# A nanobody against a LytTR family domain

The surface this nanobody covers is made mostly of strands, with nonpolar and aromatic side chains lying among a few charged ones. It belongs to a LytTR family DNA-binding domain-containing protein from Leuconostoc mesenteroides.

Target: MDFIDKSQPESAFAQQLKSAIYTADQVLKRYDKKSPNLITIRNGAHLVQFDLNHLSYVSSNKGTHYINVFTKNGVSKIRNTIKTIASSHENFIQIHASFCINRDFIKQYLKSEKIIELTDGTLLPVTRKFQRHLIQFKTPTIRT

Starting nanobody: EVQLVESGGGLVQAGGSLRLSCVASGITISNNTMAWYRQPPGNERDWVATIYLSITTYADSVKGRFTVSRDNAKNTLYLQMNSLEPEDTATYYCWDRNTIIWGQGTLVTVSS

This is the structural model for those sequences.
Amino acid sequence: MDFIDKSQPESAFAQQLKSAIYTADQVLKRYDKKSPNLITIRNGAHLVQFDLNHLSYVSSNKGTHYINVFTKNGVSKIRNTIKTIASSHENFIQIHASFCINRDFIKQYLKSEKIIELTDGTLLPVTRKFQRHLIQFKTPTIRT
Amino acid sequence: EVQLVESGGGLVQAGGSLRLSCVASGITISNNTMAWYRQPPGNERDWVATIYLSITTYADSVKGRFTVSRDNAKNTLYLQMNSLEPEDTATYYCWDRNTIIWGQGTLVTVSS
């Protein structure tokens, strides 16, 4: 993700350059250059498709038969289970009874805190039962 | 009923500071993942900062200038914004992961 230029003395040229950089960054955020990576997931008796390049994680609501699929375009509620999602594609890693993540979105695993950080800023708990699912992950861990 | 109410937005000159507040009702925020997002005029909503337990993380564009925190006794999430730049102009939203609820937003305008 690109950044906005920080405080500098203003000039007409510098301001025009900052505006152009900001505009270009916004255009790039809207236009995903990756080819679609569509996966098909059951929604009860129906099938729905998601672009795995935009799907960061899935959560469940206790006491329901629904899960929430978190994408950059919003949250989709579908009838499915975390366990079924976790086994549906190699990208999915179950980290908690209620959470399954896309490994391509892992930014770092804070092992001592039992928290995983995703590239979209999401912080999720990792429970002891599922910690072994992360030991072979190659994403660097942060040390304090 | 669950509600998130943002406040503290306004007009500020570049280099200035603001503190945003998000008061939650109908939920207890102490154990939730809470986040700040912002939507610049004419653009998509962007992630700003997240807090879960004692762990915080920030978008690169605000790192070192913004600080997210919460006061569990007041059930309130804060965003301290320092060294504001015109590019920080946006409507700022509070978000709760557990309920997937957004606040109404508070407008921050940073003039040069």

Nothing here is measured in a lab: every structure and outcome is a computational prediction. Residues are numbered sequentially along each chain, without an antibody numbering scheme. Each variant is built on the running best, initially the starting nanobody, and compared with it.

## 1. T33W/T57I

If the running best acquires T33W/T57I, which way is binding predicted to move?

Result: Sharply downward. Beforehand, the binder's T33 in CDR1 hydrogen-bonds to the backbone of target L123, while its T57 in CDR2 hydrogen-bonds to target E117 and rests against E117 and L123. The variant cannot be placed reliably on the target. Both hydroxyls are gone and tryptophan adds considerable bulk, but this pair cannot separate those effects.

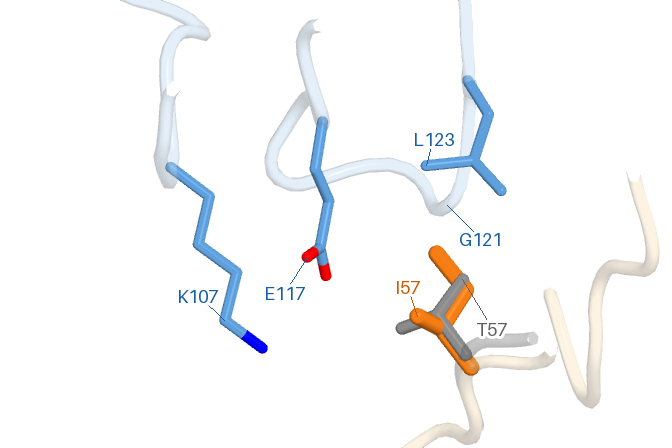
T57I near target K107, E117, G121 and L123, with the old side chain gray, the new one orange and target residues blue. Here and below, any dashes link polar atoms that lie close in one sampled model; only those that persist from model to model count as bonds in the text.

## 2. R97M

Does R97M make a predicted stronger binder, a weaker one, or no change?

Result: A much weaker binder. R97 in CDR3 lies against target Y57, F99 and L124. Methionine keeps the last two contacts but loses Y57, suggesting that a nonpolar chain replaces only part of what arginine's reach and charged tip supply.

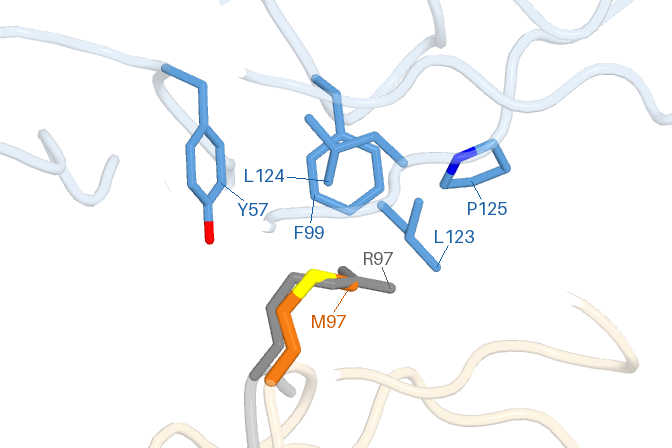
R97M with target Y57, F99, L123, L124 and P125.

## 3. Y52K/R97Q

Is the Y52K/R97Q variant predicted to gain or lose affinity?

Result: It is likely to lose a great deal. Y52 in CDR2 covers target I115, L123 and P125, a nonpolar patch poorly suited to lysine's charge. Glutamine shortens and neutralizes the CDR3 side chain that reaches target Y57, F99 and L124. No dependable binding mode emerges, and either substitution could be responsible.

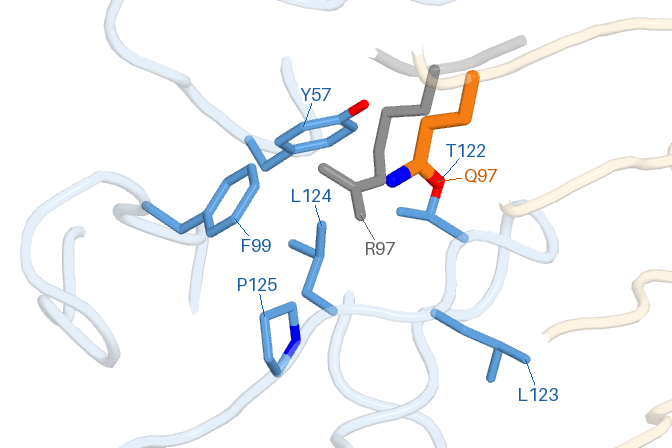
R97Q with target Y57, F99, T122, L123, L124 and P125.

## 4. T50M

Is T50M expected to raise, lower or preserve binding?

Result: It lowers predicted binding greatly. T50 in CDR2 hydrogen-bonds to the backbone of target G121 and touches L123. With methionine, the complex has no convincing arrangement. The longer side chain cannot replace the hydroxyl and may fit poorly so near the target's backbone.

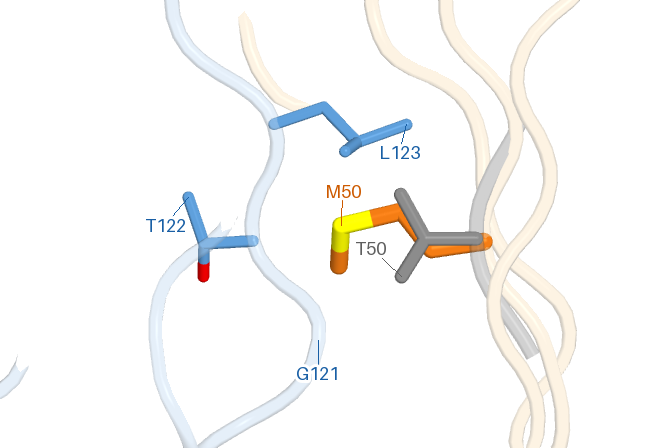
T50M with target G121, T122 and L123.

## 5. I51L/I55L

What is the expected affinity change for I51L/I55L?

Result: A large decrease. Within CDR2, I51 only grazes target L123, whereas I55 nestles against target L110, E113, I115 and L123. The variant's placement is uncertain. Leucine has isoleucine's size but branches farther from the backbone, so shape probably matters at one or both positions.

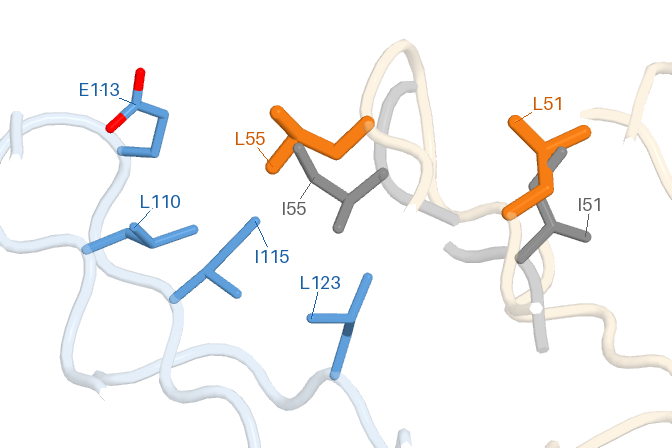
I51L/I55L with target L110, E113, I115 and L123.

## 6. S54R

Where would predicted binding move if the running best took on S54R?

Result: Upward, most likely. Neither serine nor arginine at this CDR2 position holds a steady contact with the target, so the contacts do not explain the gain. S54R joins the running best.

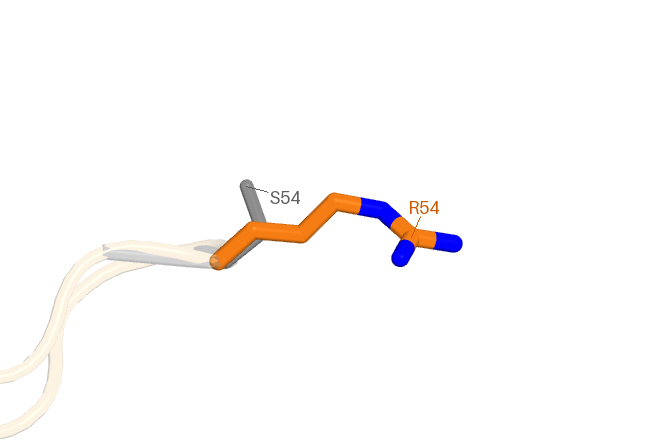
S54R, with no target residue close enough to be drawn.

## 7. Y52H

Where does the prediction put Y52H: stronger, weaker or unchanged?

Result: Far weaker. The binder's tyrosine lies across target I115, L123 and P125, and with histidine no reliable complex is found. A ring alone is apparently insufficient, as histidine is smaller and more polar than this patch seems to favor.

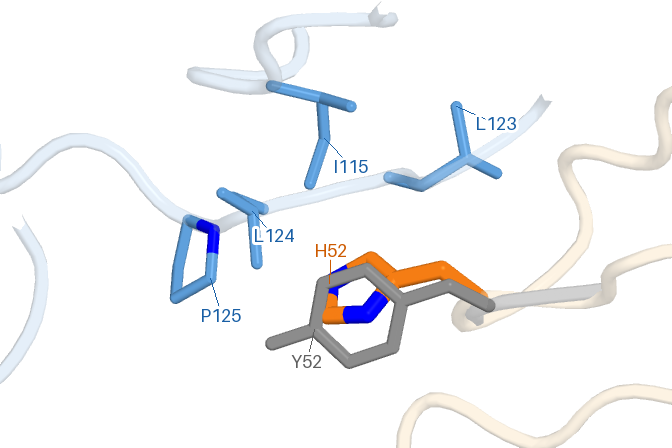
Y52H with target I115, L123, L124 and P125.

## 8. T50A/I55R

Is T50A/I55R likely to gain or lose modelled affinity?

Result: It is likely to lose heavily. Alanine gives up the binder's hydrogen bond to target G121 and only brushes G121 and L123. R55 keeps contact with target L110, I115 and L123, drops E113 and forms a salt bridge with E117. That charge pair does not rescue the variant, although the cost of each substitution is unresolved.

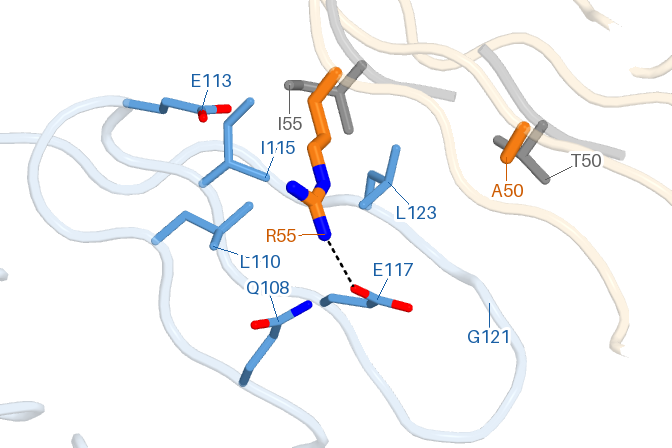
T50A/I55R with target Q108, L110, E113, I115, E117, G121 and L123.

## 9. I55M

Does I55M raise, lower or preserve predicted binding?

Result: It lowers it. Methionine still meets target L110 and I115 but loses isoleucine's contacts with E113 and L123. A flexible, unbranched chain seems to fill this site less well than a compact, branched one.

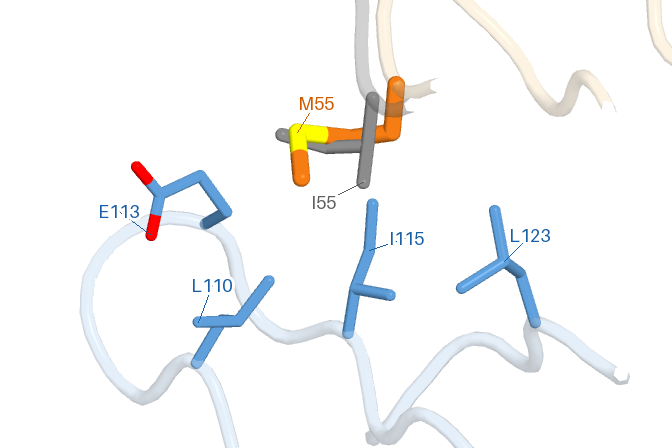
I55M with target L110, E113, I115 and L123.

## 10. Y52K/L53M

What affinity change is expected from Y52K/L53M?

Result: A steep decrease. Lysine again replaces the ring covering target I115, L123 and P125, while methionine replaces a CDR2 leucine that just skims I115. The variant finds no trustworthy position. Given the histidine result, losing Y52 is a plausible cause, but L53M may contribute.

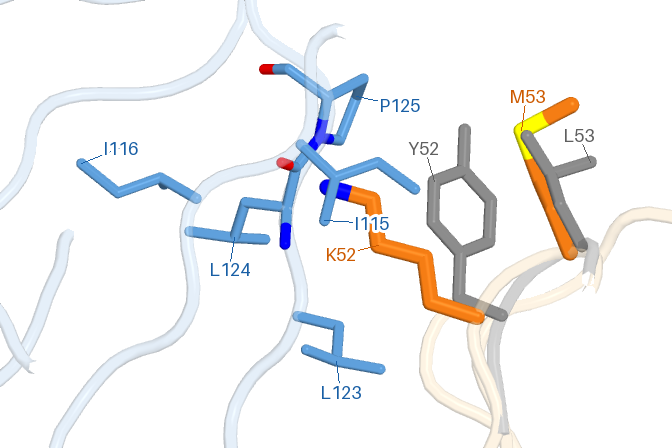
Y52K/L53M laid onto the earlier design's pose, with target I115, I116, L123, L124 and P125.

## 11. Y52F/I55V

If the running best acquires Y52F/I55V, which direction does predicted binding take?

Result: Upward. F52 keeps target I115, L123 and P125, so tyrosine's hydroxyl appears dispensable. V55, branched close to the backbone like isoleucine, keeps target L110, E113, I115 and L123. The binder's R54 also gains a salt bridge with target E113. Slightly smaller side chains may let CDR2 settle more closely, though neither can be credited alone. Both are carried forward.

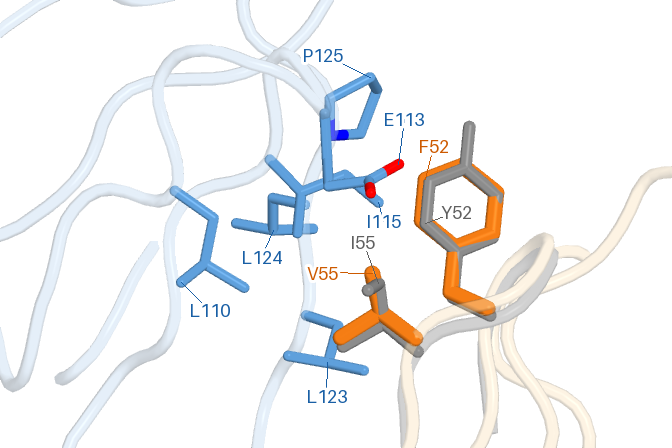
Y52F/I55V with target L110, E113, I115, L123, L124 and P125.

## 12. T33E/I100V

Is T33E/I100V predicted to be a stronger binder, a weaker one, or the same?

Result: A considerably weaker binder. E33 retains the hydrogen bond to the backbone of target L123 and also leans on that residue. In CDR3, valine loses I100's contacts with target N68, F70 and V75. The binder's W95 also leaves target F70, and its R97 leaves target Y57. CDR3 seems to loosen, whether through the shorter valine, the added charge or both.

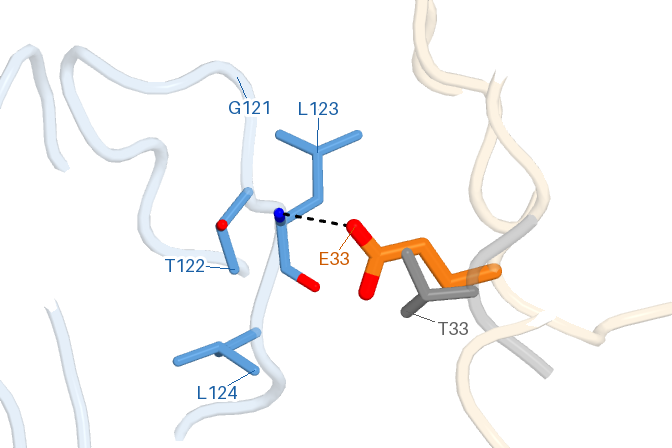
T33E with target G121, T122, L123 and L124.

## 13. T50Y/R54N

Should T50Y/R54N be expected to gain or lose affinity?

Result: It is predicted to lose substantially. Y50 spreads over target G121, T122 and L123 but lacks threonine's hydrogen bond, and N54 gives up the salt bridge with target E113, scarcely reaching it. The binder's T57 trades its hydrogen bond with target E117 for one to the G121 backbone, and framework W47 gains one to the backbone of target D120. These new contacts apparently cannot offset the combined losses.

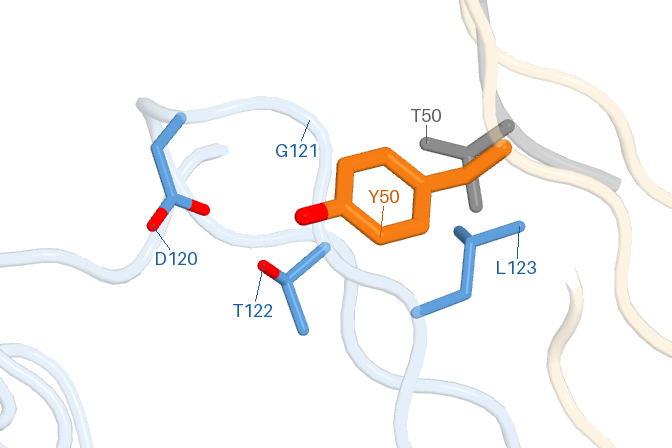
T50Y with target D120, G121, T122 and L123.

## 14. N31D

Is binding predicted to rise, fall or hold with N31D?

Result: It holds about level. This CDR1 position has no lasting target contact as asparagine or aspartate, which probably explains why the added charge matters little. The running best keeps N31.

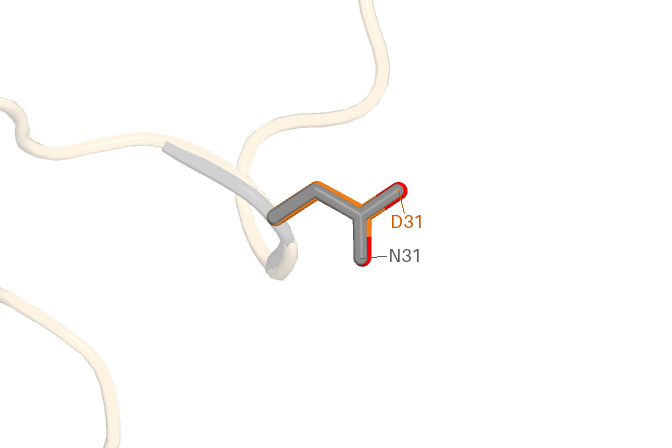
N31D, with no target residue close enough to be drawn.

## 15. N32H/T33G

What is the expected change in affinity for N32H/T33G?

Result: An increase. Binder position 32 makes no steady contact before or after, and glycine removes T33's hydrogen bond to the backbone of target L123. The binder's R97 now bonds to that backbone instead, while leaving target F99, and its F52 gains contact with target L124. Removing the threonine side chain may make room for this rearrangement, but histidine's share is unknown. Both substitutions enter the running best.

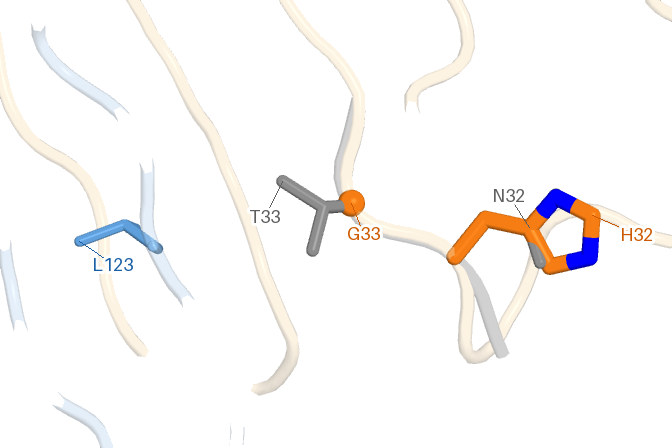
N32H/T33G with target L123.

## 16. L53P

Which way would L53P move predicted binding?

Result: Steeply downward. The binder's L53 by now rests against target I115, and the proline variant has no credible docked position. Proline removes leucine's reach and restricts the backbone, possibly distorting the loop that carries F52 and V55.

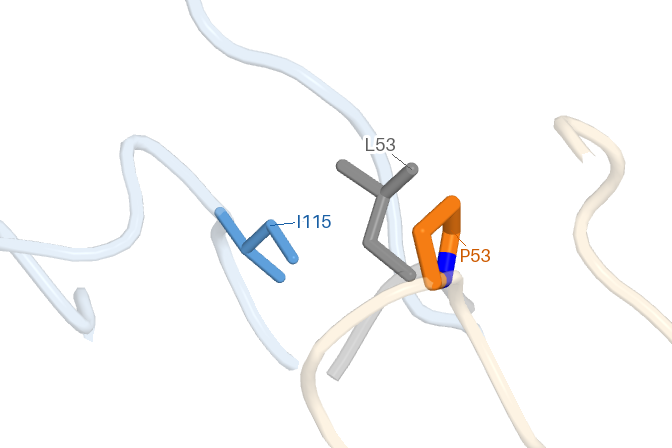
L53P laid onto the earlier design's pose, with target I115.

## 17. T57I

Does T57I alone count as stronger, weaker or unchanged in predicted binding?

Result: Essentially unchanged. Isoleucine loses the hydrogen bond to target E117 but still touches E117 and L123 and adds G121, while the binder's W47 loses target D120. Extra packing may balance the losses. This points toward T33W as the trouble in the first variant, although the surrounding design has since changed. T57 stays.

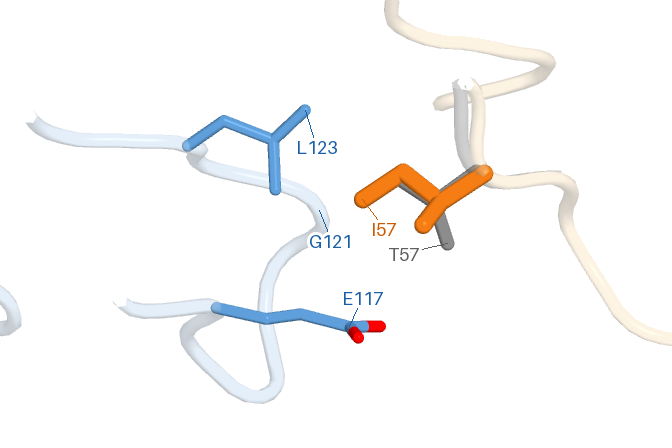
T57I with target E117, G121 and L123.

## 18. F52N

Is F52N likely to gain or lose computed affinity?

Result: It is likely to lose a great deal. The binder's F52 covers target I115, L123, L124 and P125, and the asparagine variant cannot be positioned with confidence. A small polar amide seems a poor replacement for a broad nonpolar ring, in keeping with the histidine and lysine variants.

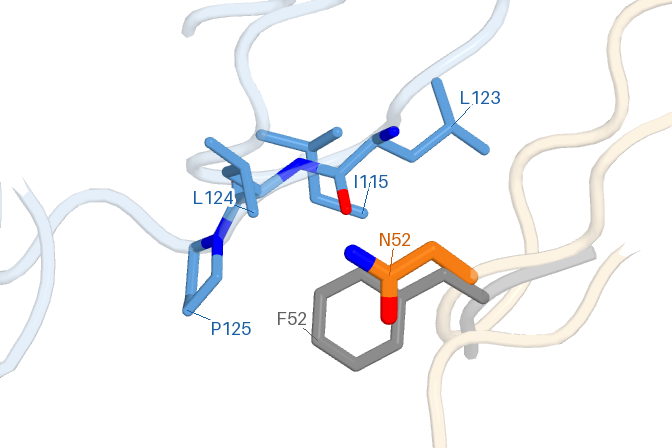
F52N laid onto the earlier design's pose, with target I115, L123, L124 and P125.

## What this target wants from a binder

The overall best design carries N32H/T33G/Y52F/S54R/I55V. It is predicted to bind far better than the start, with a confidently modelled interface.

Final nanobody: EVQLVESGGGLVQAGGSLRLSCVASGITISNHGMAWYRQPPGNERDWVATIFLRVTTYADSVKGRFTVSRDNAKNTLYLQMNSLEPEDTATYYCWDRNTIIWGQGTLVTVSS

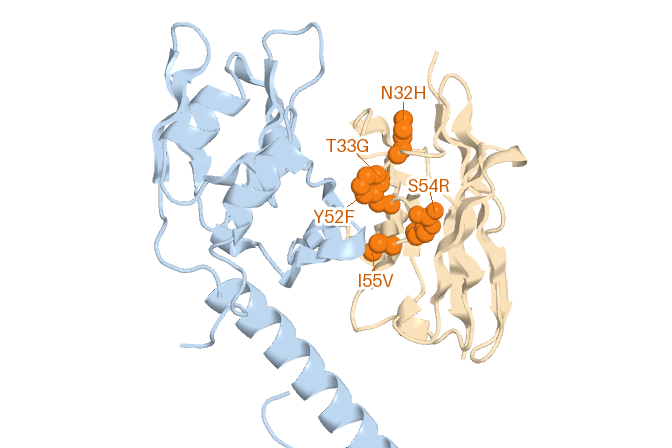
The whole final complex, with the target pale blue, the binder pale orange and side chains that differ from the start as orange spheres.

The predictions favor a close-fitting CDR2 around target I115 and L123. That means phenylalanine or tyrosine at binder position 52, leucine at 53, and valine or isoleucine at 55. They favor threonine at 50, bonded to the backbone of target G121, while binder position 57 accepts threonine or isoleucine. Arginine at 54 helps, although its salt bridge is not a steady feature of the final interface.

In CDR3, they favor keeping R97, which finally meets target L124 and the L123 backbone, alongside the CDR1 pair H32 and G33. The binder's W95 and I100 cover target F70, with I100 also reaching N68 and V75. Framework W47 rests on target D120 and G121, and framework K63 remains near the like charge of target K107; neither is varied.

The predictions disfavor small polar or charged replacements at binder position 52, proline at 53, and methionine at 50, 55 or 97. Larger side chains at 33, other replacements at 50 and a shorter side chain at 100 also look unfavorable, though that evidence comes only from paired substitutions.